The starting design was an antibody Fv directed at the ribosomal silencing factor RsfS from a Tissierellia bacterium. All structures and binding effects described here were computed, not measured.

Target sequence: MNSNDIARLMMKKLKERQGEDLLAYDISTASLGADVLVIATGRNTRHASALADELAELGRDSGLTLASREGRASGGWILLDFESIIVNVLDPQNRDYYALERLWKEYPLLDESSQY

Starting design: VH: QVQLQQSDAELVKPGASVKISCKASGYTFTNNAYHWVKQKPEQGLEWIGYIKLSNGDIKYNEKFKGKATLTADKSSSTAYMQLNSLTSEDSAVYFCKMGRKQYWGQGTTLTVSS VL: DIVMTQSQKFMSTSLGNRVSVTCKASQNGLYLIAWFQQKPGQSPKTLIYSFNFRHSGVPDRFTGSGSGTDFTLTINNVQSEDLAEYFCQQEVYFPLTFGGGTKLEIK

The two are predicted to dock like this:
Amino acid sequence: MNSNDIARLMMKKLKERQGEDLLAYDISTASLGADVLVIATGRNTRHASALADELAELGRDSGLTLASREGRASGGWILLDFESIIVNVLDPQNRDYYALERLWKEYPLLDESSQY
Amino acid sequence: QVQLQQSDAELVKPGASVKISCKASGYTFTNNAYHWVKQKPEQGLEWIGYIKLSNGDIKYNEKFKGKATLTADKSSSTAYMQLNSLTSEDSAVYFCKMGRKQYWGQGTTLTVSS
Amino acid sequence: DIVMTQSQKFMSTSLGNRVSVTCKASQNGLYLIAWFQQKPGQSPKTLIYSFNFRHSGVPDRFTGSGSGTDFTLTINNVQSEDLAEYFCQQEVYFPLTFGGGTKLEIK
Repeated sequence: MNSNDIARLMMKKLKERQGEDLLAYDISTASLGADVLVIATGRNTRHASALADELAELGRDSGLTLASREGRASGGWILLDFESIIVNVLDPQNRDYYALERLWKEYPLLDESSQY
Repeated sequence: QVQLQQSDAELVKPGASVKISCKASGYTFTNNAYHWVKQKPEQGLEWIGYIKLSNGDIKYNEKFKGKATLTADKSSSTAYMQLNSLTSEDSAVYFCKMGRKQYWGQGTTLTVSS
Repeated sequence: DIVMTQSQKFMSTSLGNRVSVTCKASQNGLYLIAWFQQKPGQSPKTLIYSFNFRHSGVPDRFTGSGSGTDFTLTINNVQSEDLAEYFCQQEVYFPLTFGGGTKLEIK
């Protein structure tokens, strides 16, 4: 299963667990060396943490190595580094404040014809 | 253990070419990008470019276009940088670095001497 | 090109102190910053990368921070093995560019 396929499974899981404002960018031509960047919003810090826990398990079950997991902004921004996939789960306040999608807006969404 | 092993130091004449290798071990090579970096003692670090093996993407710093050519061999897990038309300004230590895993090779010293 | 400036070329401190190595980008933008440590005669070692991830095996006394154009590597509880040169690099805009370096001395 390639990075895009695993990221699509992550997006499906996020939707099932009621994550919001889901984005997956194809960053394979960016300098970071990762293929996909996922951004999701949990309803609050606790929900964001629960979403991150689900994705950590899914990544492991998909054969990815979780190289790093970090919490920031009092737990309202959780980062998962799966090497080929980078995941950001934020609560609504931090999603709006950091606006991470601005870094990646020039890169295509993983599924151009649909939003997650 | 993840390791990047670079080829040995080179002493070459002006006008020659050299091909520096960077062999990855302890990691699946095709999920990574290789960056190349030049270091001169008085000039710090300069990014030369990268090659990403999963999709073949290559980017060069404009300063090194025509000087450097980046290639890779997936079967041997080895990235290469060829430097052409060498002058004394090309004398430096050259590093490879993994883009995502962020491990550095040990460096290859290039001396261009007449 | 984005110029990354480390205005302090040299810093001196004592064991156990907190030090801050600074790095400034020449233009407004959105940045991801890597920080590298290089000891004399050695290759660089990655401390901090991308979204301020700490690299494998790097002690948590090393942290990256900053926003806008101003970025900082903080070293808490400085140890004798922290004697090194420290470089920043911006990871977003091509060509990727490094700061000029900051040499840290331990008294």

Numbering runs sequentially along each chain, not by an antibody scheme. H: and L: mark heavy- and light-chain residues, and unprefixed residues belong to the target.

The Fv sat over the target loop from Ser28 to Asp35. The heavy chain supplied hydrogen bonds to that loop's backbone and salt bridges from H:Lys52 to Asp35, H:Arg100 to Asp81 and H:Lys101 to Glu83. The light chain covered Trp77 and Leu79 on the strands and Leu103 and Trp104 on a helix.

## Step 1: L:Tyr49Phe

The framework mutation L:Tyr49Phe was predicted to be strongly deleterious and was dropped. The tyrosine had hydrogen-bonded to Asp81, and with phenylalanine the complex could not be modelled reliably. Only the hydroxyl was removed, suggesting that the starting arrangement needed a polar partner for that carboxylate.

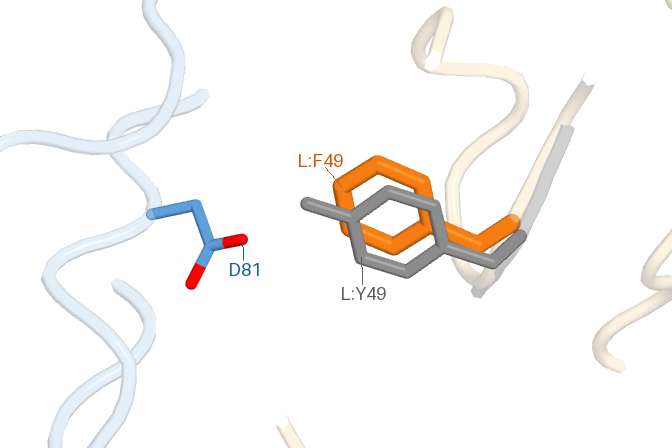
L:Tyr49Phe near Asp81, with the variant laid onto the earlier pose (old side chain gray, new one orange, target residues blue). Only one of the repeated predictions is pictured each time, with dashes for its possible hydrogen bonds; a bond that most other predictions lack is treated as absent in the text.

## Step 2: H:Leu53Pro

With H:Leu53Pro in CDR-H2, the Fv was predicted to bind more tightly, making it the best design so far. Neither residue made steady contact with the target. Elsewhere, H:Asn31 gained a hydrogen bond to Glu83 and H:Asn32 a backbone bond to Gly33, while H:Lys101 left Glu83 and H:Asn55 lost a bond to Ser28. Proline restricts the backbone, so it may have acted indirectly by shaping the loop.

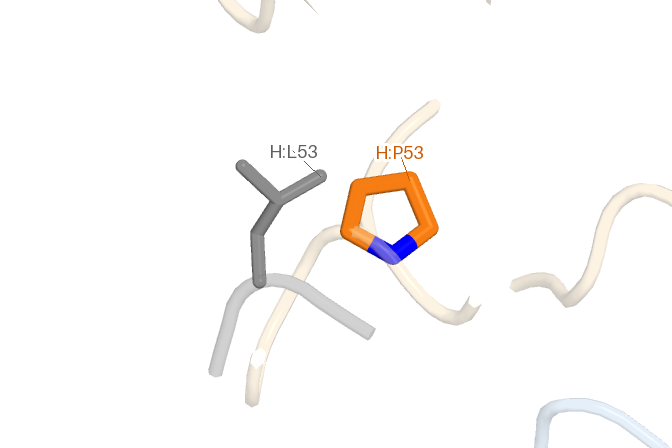
H:Leu53Pro, with no target residue close enough to be drawn.

## Step 3: H:Lys52Arg

H:Lys52Arg, also in CDR-H2, was predicted to be neutral, so lysine stayed. Arginine preserved the salt bridge to Asp35 and the bond to the Ala34 backbone, and exchanged a backbone bond at Ser28 for one at Gly33. Either long, positive hydrogen-bond donor seemed to suit this site.

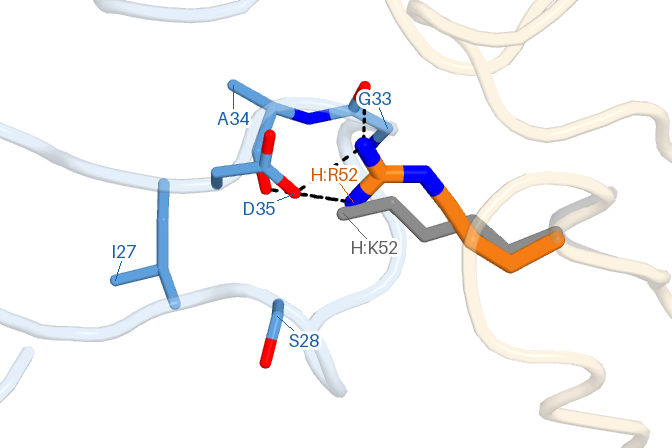
H:Lys52Arg with Ile27, Ser28, Gly33, Ala34 and Asp35.

## Step 4: H:Lys101Ile

Predicted binding was about the same after H:Lys101Ile in CDR-H3, and the mutation was not kept. The lysine had by now been hydrogen-bonding to Ser68 and pairing with Glu70, whereas isoleucine only grazed Ala67 and Asp81. The salt bridge apparently added little, or small light-chain gains at Arg72 and Ser31 offset its loss.

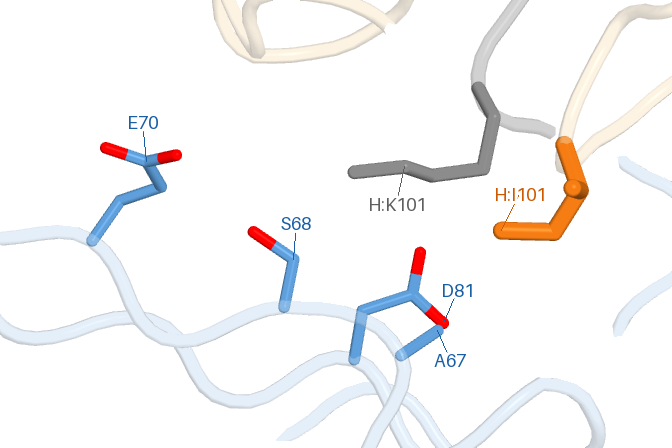
H:Lys101Ile with Ala67, Ser68, Glu70 and Asp81.

## Step 5: H:Asp57Gln and H:Gly99Phe

Combining H:Asp57Gln in CDR-H2 with H:Gly99Phe in CDR-H3 had a strongly negative predicted effect, and both were discarded. The aspartate had rested against Thr29 and the glycine had just reached Ser31 and Leu32, but the variant gave no trustworthy bound arrangement. A phenyl ring may have crowded the target loop, though the two mutations could not be separated.

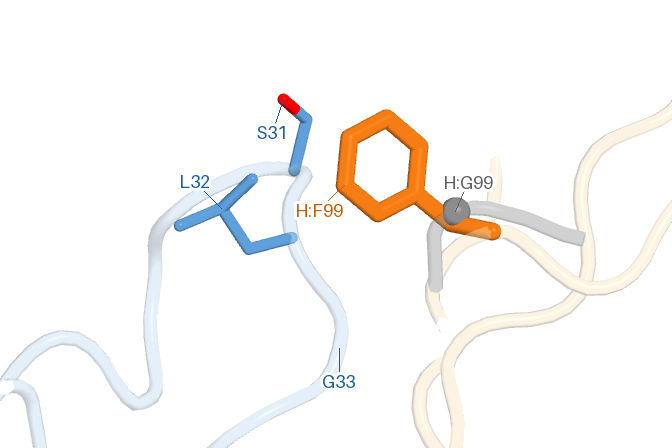
H:Gly99Phe with Ser31, Leu32 and Gly33.

## Step 6: H:Tyr27Asp

The variant with H:Tyr27Asp in CDR-H1 was predicted to bind more weakly and was set aside. The tyrosine had lain against Glu83, while aspartate found no stable partner. H:Asn31 also lost its hold on Glu83, although H:Lys101 regained its salt bridge there. Replacing a broad ring with a short acid near a glutamate plausibly cost surface contact and added repulsion.

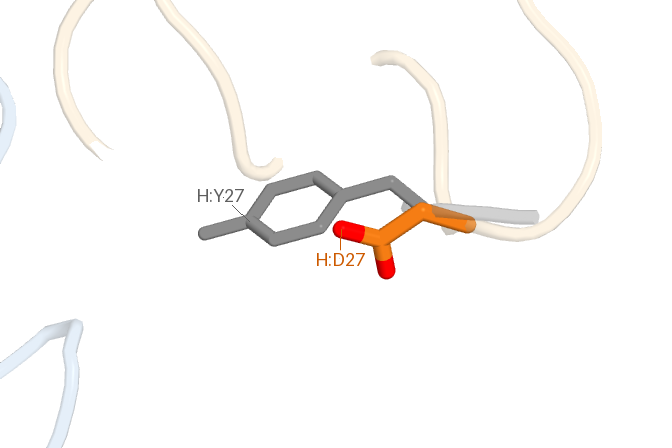
H:Tyr27Asp, with the old binder laid onto the new pose and no target residue close enough to be drawn.

## Step 7: H:Gly99Ala

H:Gly99Ala was predicted to be beneficial and joined H:Pro53 in the best design so far. Where glycine had hardly met the loop, the new methyl group sat against Leu32. L:Leu96 gained contact with Ser31, although backbone bonds from H:Asn32 and H:Arg100 disappeared. Together with step 5, this suggested a small hydrophobic gap with room for alanine but perhaps not a ring.

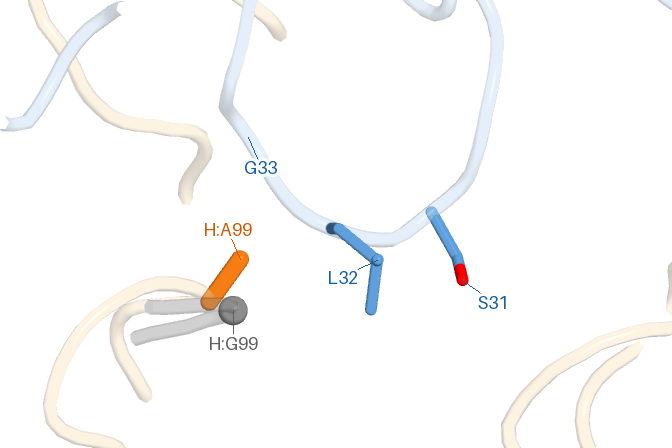
H:Gly99Ala with Ser31, Leu32 and Gly33.

## Step 8: H:Arg100Ser

The predicted effect of H:Arg100Ser in CDR-H3 was negative, so arginine remained. It had stretched along Gly33 and Ile86 and formed a salt bridge with Asp81, while serine merely brushed Gly33. H:Lys52 also lost its pairing with Asp35, picking up other backbone bonds instead. Both the length and the charge of arginine probably mattered.

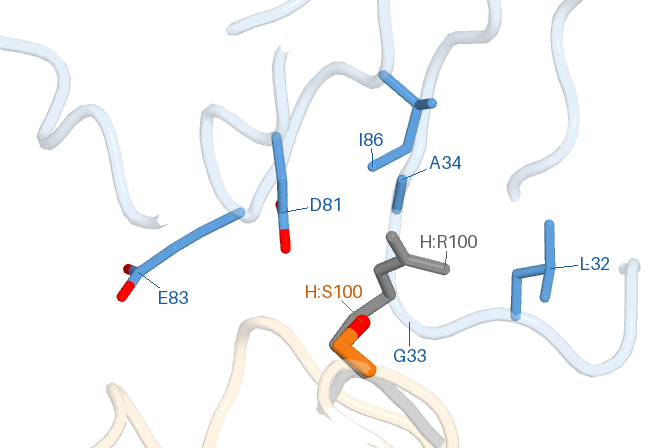
H:Arg100Ser with Leu32, Gly33, Ala34, Asp81, Glu83 and Ile86.

## Step 9: L:Leu30Pro and L:Val92Ile

Tighter binding was predicted for L:Leu30Pro in CDR-L1 together with L:Val92Ile in CDR-L3, and both entered the best design so far. Proline kept leucine's contacts with Arg102 and Leu103. Valine had only skimmed Leu103, but the longer isoleucine settled against Trp104, and H:His35 gained contact with Ser31. Fuller hydrophobic coverage of the helix or a stiffer CDR-L1 could have helped, but neither mutation was tested alone.

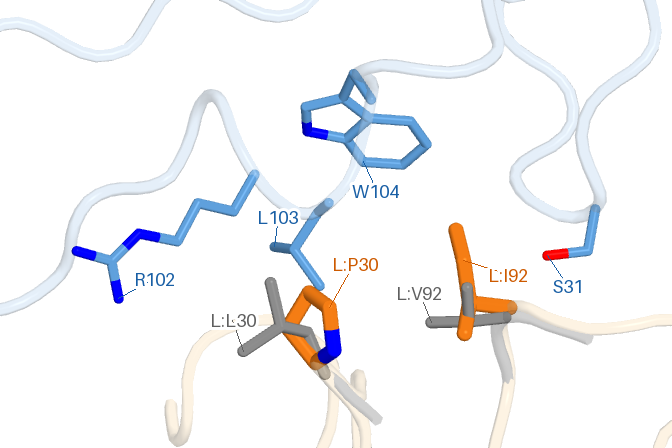
L:Leu30Pro and L:Val92Ile with Ser31, Arg102, Leu103 and Trp104.

## Step 10: H:Asp57Leu

H:Asp57Leu in CDR-H2 left predicted binding essentially unchanged and was not adopted. Leucine leaned on Thr29 as aspartate had, while neighbouring contacts with the loop were reshuffled. Since an acid and a hydrocarbon served about equally, charge seemed unimportant here. That also made H:Gly99Phe the likelier, though unproven, cause in step 5.

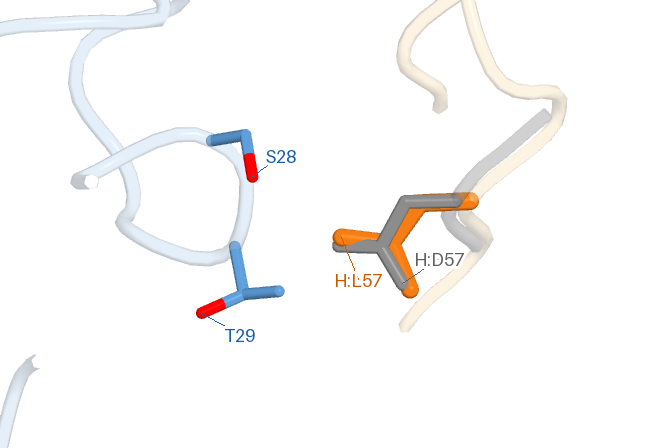
H:Asp57Leu with Ser28 and Thr29.

## Step 11: L:Phe94His

L:Phe94His in CDR-L3 was predicted to weaken binding, and phenylalanine was retained. Its ring had covered Ala30 and Ser31, whereas histidine made a hydrogen bond to Ser31. H:Tyr50 and H:Lys52 lost bonds to the Ala30 and Ala34 backbone, and L:Leu32 parted from the target's Leu32. The new polar bond apparently could not replace a nonpolar surface that helped seat the loop.

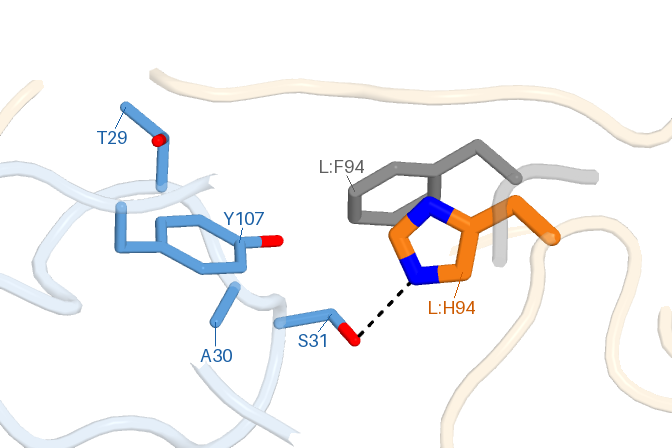
L:Phe94His with Thr29, Ala30, Ser31 and Tyr107.

## Step 12: L:Asn52Val

For L:Asn52Val in CDR-L2 the predicted effect was neutral, and it was not carried forward. Asparagine had been in marginal contact with Arg72. Valine reached Trp77, but neighbouring L:Phe51 lost Trp77 and Leu100, so hydrophobic contact seemed to have been redistributed rather than added.

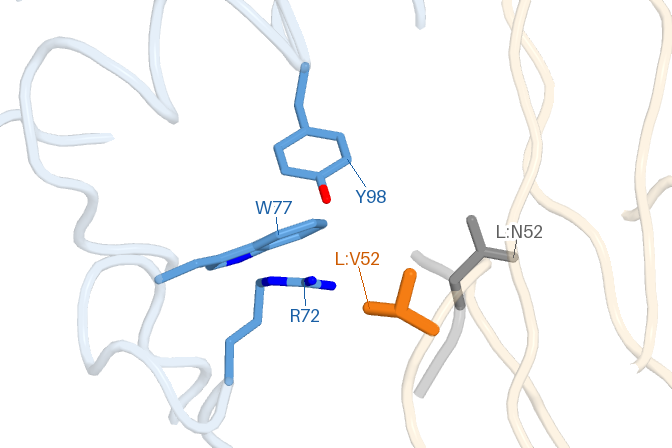
L:Asn52Val with Arg72, Trp77 and Tyr98.

## Step 13: L:Tyr31Trp and L:Leu32Arg

The Fv carrying L:Tyr31Trp and L:Leu32Arg in CDR-L1 was predicted to bind much more weakly, and neither was kept. Tryptophan, like tyrosine, scarcely reached Leu103. Arginine still lay against the target's Leu32, Leu103 and Trp104, but L:Glu91 and L:Leu96 let go of Ser31. Placing a charge in that hydrophobic cluster was a plausible cause, although the tryptophan may have contributed.

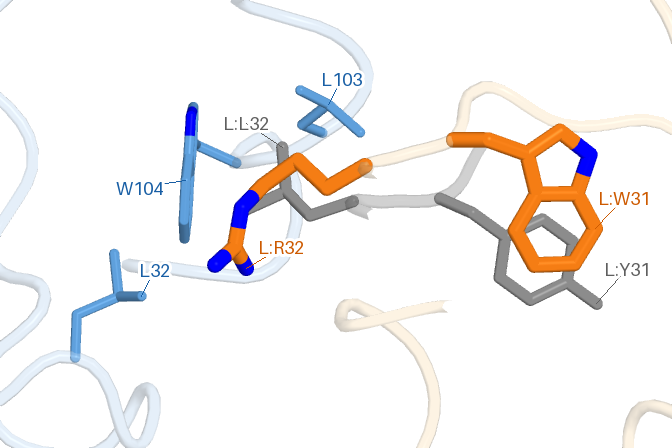
L:Leu32Arg and L:Tyr31Trp with the target's Leu32, Leu103 and Trp104.

## Step 14: L:Leu32Ile and L:Phe94His

Pairing L:Leu32Ile with L:Phe94His was predicted to be deleterious, leaving the best design so far unchanged. Isoleucine kept Leu103 and Trp104 but missed the target's Leu32. Histidine again traded nonpolar contact for a bond to Ser31, and the same heavy-chain bonds to the loop were lost. Because histidine alone had been unfavorable, isoleucine's own effect remained unclear.

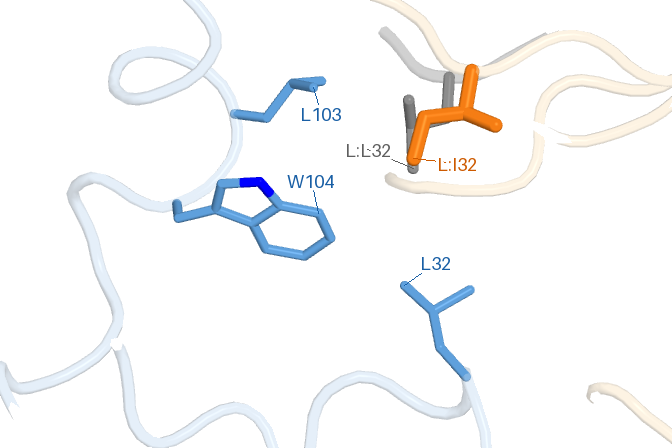
L:Leu32Ile with the target's Leu32, Leu103 and Trp104.

## Step 15: L:Phe53Trp and L:Leu96Phe

Weaker binding was predicted with L:Phe53Trp in CDR-L2 plus L:Leu96Phe in CDR-L3, so both were left out. Tryptophan kept Glu70, Trp77 and Leu79 and extended to Gly71 and Arg72, while phenylalanine met Ser31 as leucine had. Meanwhile, H:Lys59 lost its bond to the Thr29 backbone and L:Leu32 its contact with the target's Leu32. Extra bulk at either position may have disturbed the fit around the loop.

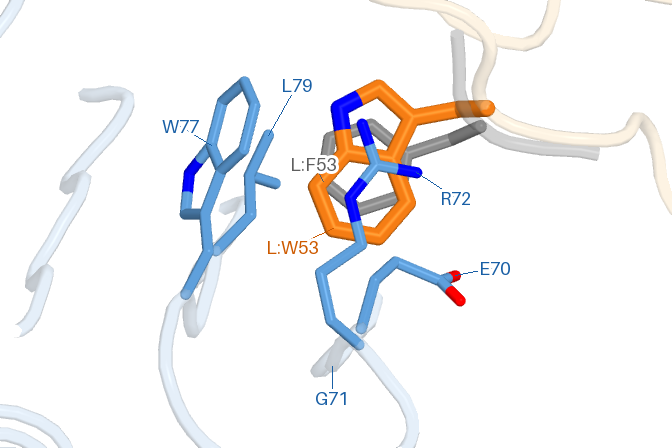
L:Phe53Trp with Glu70, Gly71, Arg72, Trp77 and Leu79.

## The final design and what the target wants

The best design overall came from step 9 and carried H:Leu53Pro, H:Gly99Ala, L:Leu30Pro and L:Val92Ile. It was predicted to bind much more tightly than the start, with a confidently modelled interface.

Final design: VH: QVQLQQSDAELVKPGASVKISCKASGYTFTNNAYHWVKQKPEQGLEWIGYIKPSNGDIKYNEKFKGKATLTADKSSSTAYMQLNSLTSEDSAVYFCKMARKQYWGQGTTLTVSS VL: DIVMTQSQKFMSTSLGNRVSVTCKASQNGPYLIAWFQQKPGQSPKTLIYSFNFRHSGVPDRFTGSGSGTDFTLTINNVQSEDLAEYFCQQEIYFPLTFGGGTKLEIK

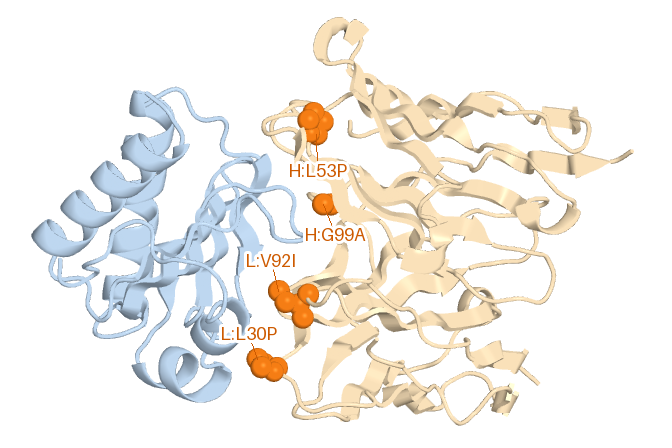
The whole final complex, with the target pale blue, the binder pale orange and side chains that differ from the start as orange spheres.

The predictions favored a binder that enclosed the Ser28 to Asp35 loop. H:His35, H:Tyr50 and H:Lys52 bonded to its backbone, while alanine at H:99 and phenylalanine at L:94 gave it close nonpolar contact. Proline at H:53 appeared to help indirectly. The nearby acids suited long positive side chains, with lysine or arginine at H:52 for Asp35 and arginine at H:100 for Asp81, while Glu83 was met by H:Tyr27 and H:Asn31. Tyrosine at L:49 was also favored, though its bond to Asp81 was absent from the final model.

On the light chain, the predictions favored hydrophobic cover, with L:Pro30, L:Leu32 and L:Ile92 over Leu103 and Trp104, and L:Phe51 and L:Phe53 over Trp77 and Leu79. Positions H:57, H:101 and L:52 tolerated the single mutations tried. The predictions argued against an acid at H:27, a short side chain at H:100 and histidine at L:94. Less certainly, since these came in pairs, they disfavored a charge at L:32 and added bulk at L:53 or L:96, or a large ring at H:99.